Substitutions in a minibinder against Ypar15

The starting design was a 67-residue helical minibinder that sat against a largely helical surface of Ypar15, a protein from Gammaproteobacteria. All structures and binding outcomes described here were computed rather than measured.

Target sequence: MSRVITLLALLLIPSLTNAESACELPEHLCKAQSEYERADKDLNETYQKIIAKIKSGDFDDGLVSRVEITESLRESQRSWLKFKQDNCSAYYKLYSGGTSRNGDLMACQSEMTIERTNFLKATYIELKVIGI

Starting binder sequence: QSDEEDDETFQDPVAVLPPDQAANMRQLRQENPGLTSFELHMAQMFTYYMGEDVARAYIRQVKRRKQ

Three binder helices met the target. On helix 1, F10, P13 and V16 lay along a patch that included target R74, R78 and L81. On helix 3, F38 and M42 rested against target Y36, while Y49 reached target S89, Y92 and L105. Helix 4 ran beside a target loop, where binder R60 and R64 formed salt bridges with target E24. Each candidate was built on the best design so far, called the template.

The first candidate changed Q to R at position 61, on helix 4, and its predicted binding strength seemed lower than the template's. The glutamine had hydrogen-bonded to the backbone of target E24. Arginine stayed against target C23 but bonded to target Q33 instead, and binder Y58 lost contact with target L25. A looser hold on the loop may explain the loss, although helix 1 contacts also shifted. Q61 was kept.

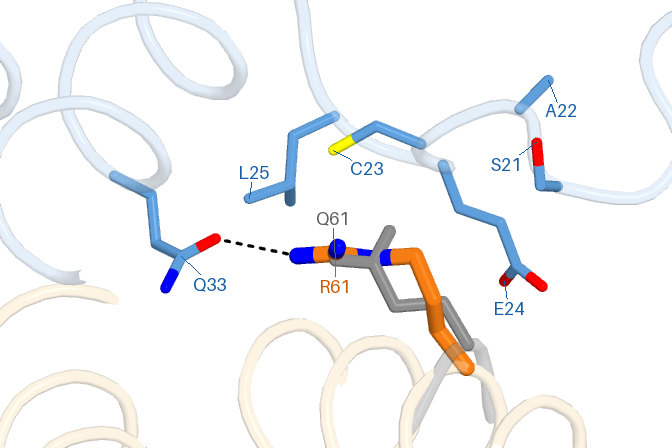
Q to R at position 61, with the old side chain in gray, the new one in orange and target residues, including C23, E24, L25 and Q33, in blue. Throughout, dashed lines are the polar contacts of just the one model drawn; some don't hold up in repeat predictions, and the text doesn't count them.

The candidate with P to I at position 13, on helix 1, was predicted to be a better binder than the template. Both residues lay against target L81, but the neighboring binder D12 gained a salt bridge with target R78, while binder D3 and D6 lost theirs. Proline restricts the backbone and lacks an amide hydrogen, so its removal may have let the helix settle more favorably. This candidate became the template.

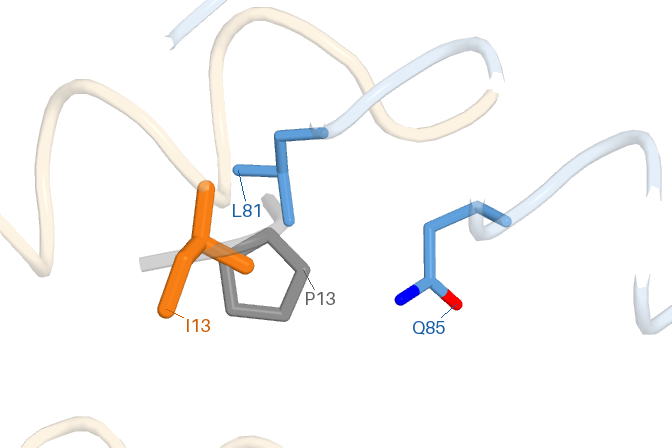
P to I at position 13, with target L81 and Q85.

Introduced into the template, T to Y at position 9 produced a gain in modelled binding. Threonine at this helix 1 site had made no lasting contact. The longer tyrosine reached target D40, N44 and L81 and hydrogen-bonded to D40. A ring tipped with a hydroxyl plausibly suited this partly polar, partly hydrophobic patch, and Y9 was carried forward.

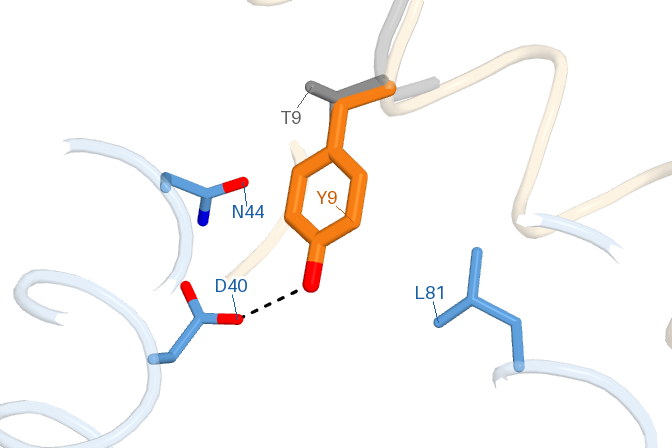
T to Y at position 9, with target D40, N44 and L81.

Computed binding strength for E to Q at position 5, also on helix 1, seemed level with the template. Glutamate already touched target Q48, and glutamine added a hydrogen bond to it. Such bonds compete with water, which may be why this one made no evident difference. The template was unchanged.

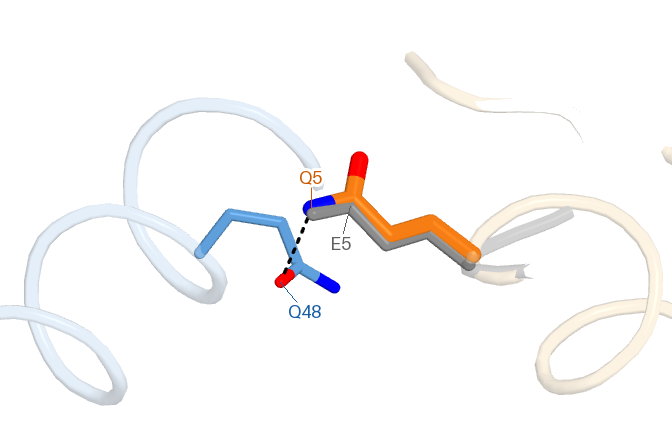
E to Q at position 5, with target Q48.

The next candidate combined E to Q at position 5 with N to H at position 24, and was a better predicted binder than the template. Q5 again bonded to target Q48, while position 24, on helix 2, made no stable target contact before or after. Elsewhere, binder D12 gained a salt bridge with target R74 and binder V16 reached target R78. Since Q5 alone had been neutral, H24 or the pairing presumably mattered, but the contacts did not show how. Both substitutions entered the template.

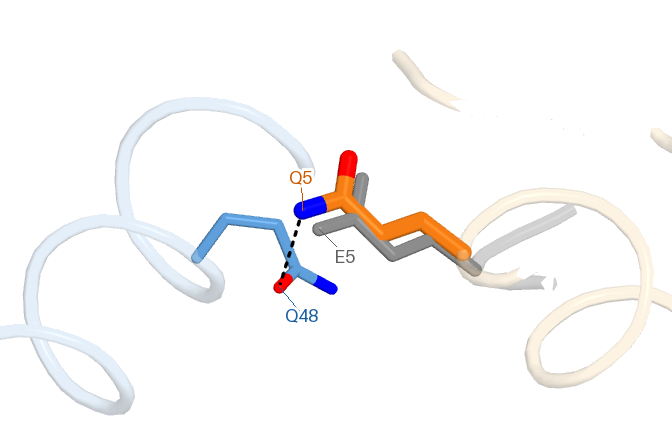
E to Q at position 5 in the paired candidate, with target Q48.

Made together, A to R at position 15 and M to F at position 50 produced a loss in predicted binding. On helix 1, the alanine had only grazed target R78, and arginine put a second positive charge beside it. The salt bridge from binder D12 to target R74 also disappeared. On helix 3, F50 kept the methionine's contacts with target L29 and N102 and added M106. Repulsion was a plausible cause, though this candidate alone could not separate the substitutions. Neither was kept.

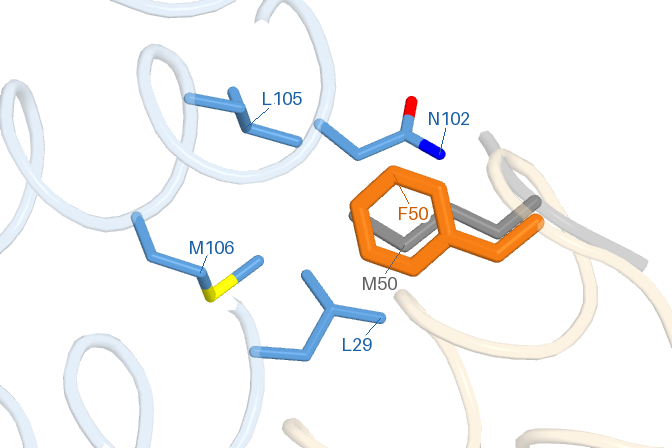
M to F at position 50, with target L29, N102, L105 and M106.

With A to S at position 57, on helix 4, expected binding strength seemed about the same as the template's. Alanine had brushed target E24 and L25, and serine hydrogen-bonded to E24. Binder Q61 lost its own bond to that residue's backbone, so one bond may simply have replaced another. A57 stayed.

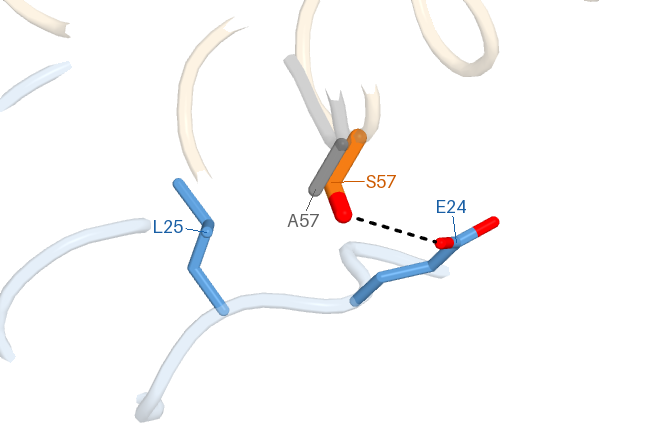
A to S at position 57, with target E24 and L25.

The candidate carrying D to I at position 12, on helix 1, was modelled as a worse binder than the template. Aspartate had formed salt bridges with target R74 and R78. Isoleucine still lay against R78 but could pair with neither charge, which suggested that this site needed more than packing. D12 was retained.

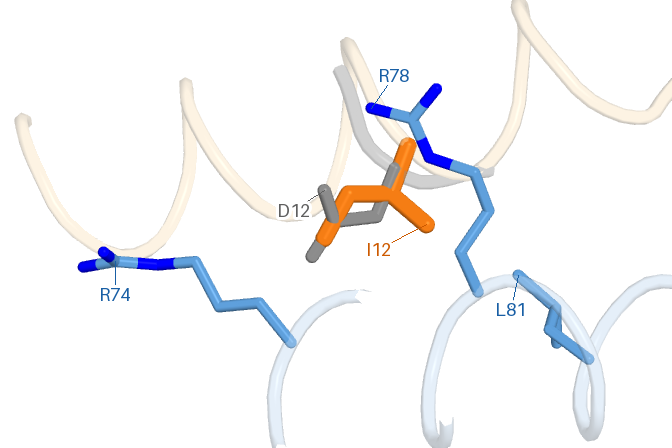
D to I at position 12, with target R74, R78 and L81.

Introduced alone, M to F at position 50 produced no net change in predicted binding. The ring added contacts with target Y92 and L105, but binder Y49 lost its backbone hydrogen bond with Y92, perhaps cancelling the benefit. The result pointed to R15 as the likelier liability in the earlier pair. The template kept M50.

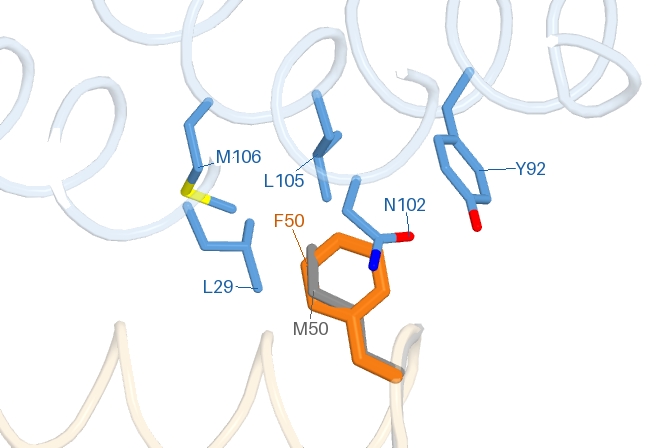
M to F at position 50, with target L29, Y92, N102, L105 and M106.

Modelled binding strength for Q to M at position 1 seemed level with the template. In the binder's N-terminal loop, glutamine had skimmed target N44, E45 and Q48, and methionine settled more closely on N44 and Q48. Chain ends are often mobile, which may have limited the value of that contact. The substitution was not adopted.

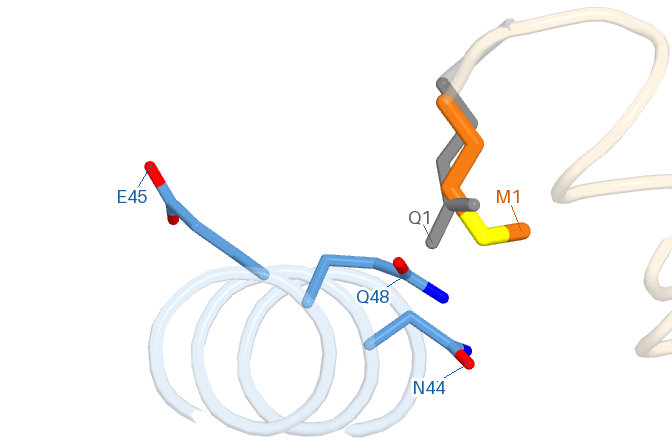
Q to M at position 1, with target N44, E45 and Q48.

The candidate with V to F at position 54, on helix 4, was predicted to be as good a binder as the template. Valine had scarcely reached target L25, whereas phenylalanine lay against both L25 and L29. The contacts did not explain why this hydrophobic match brought no gain. V54 remained.

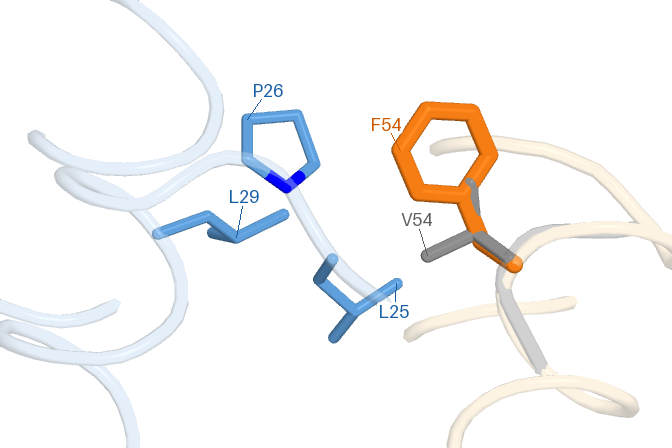
V to F at position 54, with target L25, P26 and L29.

On helix 3, F to I at position 46 together with M to F at position 50 produced no net change in computed binding. F46 had rested on target L25 and Q33, while the smaller isoleucine only grazed target M106. F50 behaved as it had alone, reaching target Y92 and L105 as binder Y49 lost its backbone hydrogen bond. The ring at position 46 thus appeared dispensable in this setting. Neither substitution was carried forward.

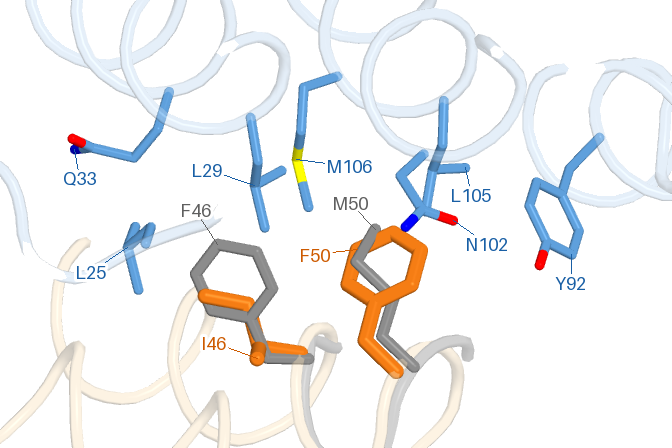
F to I at position 46 and M to F at position 50, with target L25, L29, Q33, Y92, N102, L105 and M106.

For Y to A at position 49 combined with A to V at position 57, predicted binding strength seemed lower than the template's. Tyrosine had hydrogen-bonded to target S89, made a backbone hydrogen bond with target Y92 and pressed against Y92 and L105. Alanine left only glancing contacts there, while V57 sat more closely against target E24 and L25. Losing the tyrosine was the likelier cause, although neither substitution was tested alone. The template stood.

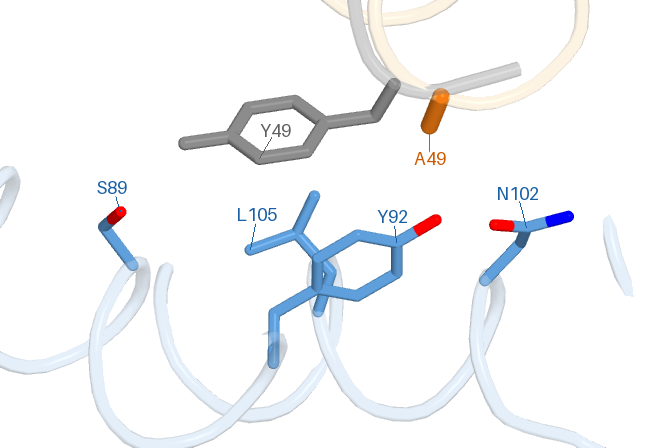
Y to A at position 49, with target S89, Y92, N102 and L105.

The candidate with Y to F at position 9 was computed to be a worse binder than the template. Removing the hydroxyl removed the hydrogen bond to target D40, and the ring also lost its packing, keeping only a faint contact with target N44. The hydroxyl therefore seemed to hold the ring in place. Y9 was kept.

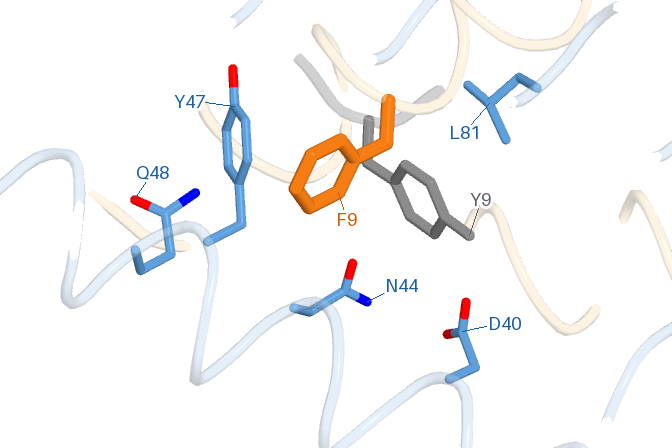
Y to F at position 9, with target D40, N44, Y47, Q48 and L81.

Introduced into the template, E to A at position 8 left predicted binding about the same. This helix 1 glutamate had formed a salt bridge with target R74, which alanine hardly reached. Binder D12 also paired with R74 and may have made E8 redundant. The template was left as it was.

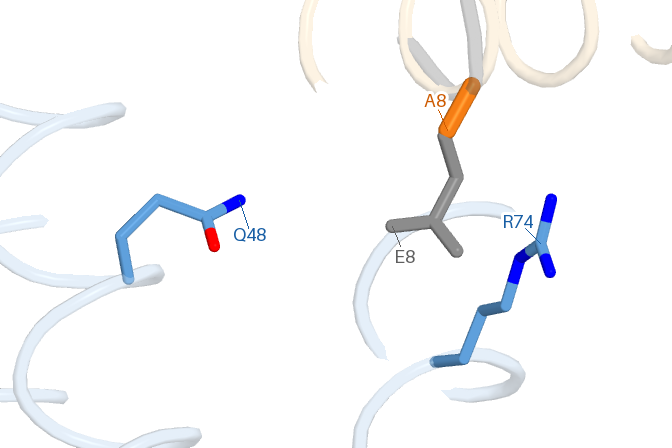
E to A at position 8, with target Q48 and R74.

Expected binding strength for F to H at position 46 seemed level with the template. Histidine traded the packing against target L25 and Q33 for a hydrogen bond to Q33 and contact with target M106, amid gains and losses elsewhere. As with isoleucine, the position appeared tolerant. F46 stayed.

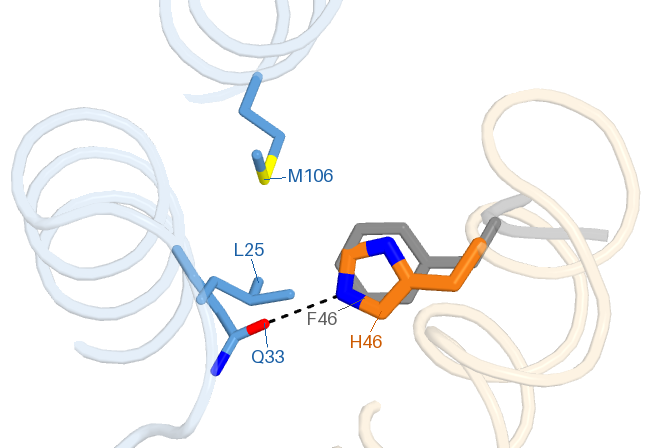
F to H at position 46, with target L25, Q33 and M106.

With A to M at position 57, the candidate was predicted to bind as well as the template. Methionine made fuller contact with target L25 than alanine had, but binder F46 lost contact with target Q33, possibly offsetting it. The substitution was not taken up.

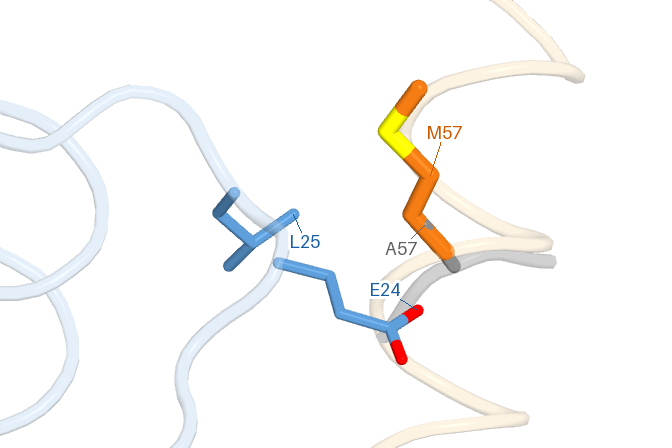
A to M at position 57, with target E24 and L25.

The best design carried E to Q at position 5, T to Y at position 9, P to I at position 13 and N to H at position 24. It was predicted to bind far better than the starting design, and its interface was modelled with confidence.

Final binder sequence: QSDEQDDEYFQDIVAVLPPDQAAHMRQLRQENPGLTSFELHMAQMFTYYMGEDVARAYIRQVKRRKQ

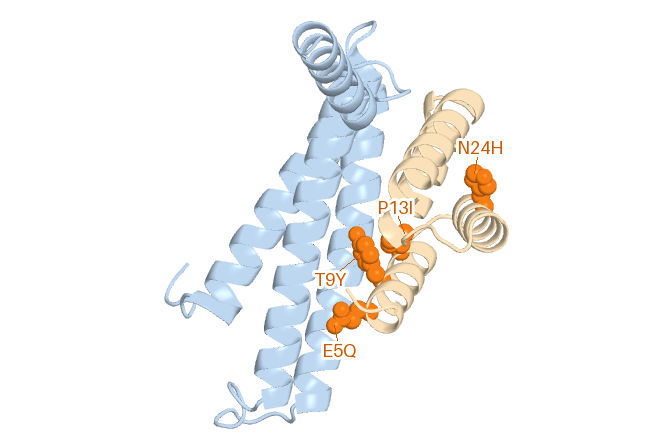
The whole final complex, with the target in pale blue, the binder in pale orange and the side chains that differ from the start as orange spheres.

The predictions were clearest about binder helix 1. They favored tyrosine at position 9, with its hydroxyl on target D40, an acidic residue at position 12 to pair with target R74 and R78, and isoleucine over proline at position 13 against target L81. Binder Q5 and H24 were favored as a pair, for reasons that remained unclear. Further along, the predictions favored keeping Q61 on the backbone of target E24 and, less certainly, Y49 against target S89, Y92 and L105. Binder F38 and M42 on target Y36, and R60 and R64 on target E24, were part of both the starting and final interfaces but were never varied.

The predictions argued against removing the hydroxyl at position 9 or the charge at position 12, against arginine at position 61, and probably against a positive charge at position 15 beside target R78. Positions 8 and 46 tolerated the replacements tried, and extra hydrophobic contact at positions 1, 50, 54 and 57 brought no predicted gain. Overall, they favored side chains matched to particular polar and charged partners on the target over added bulk alone.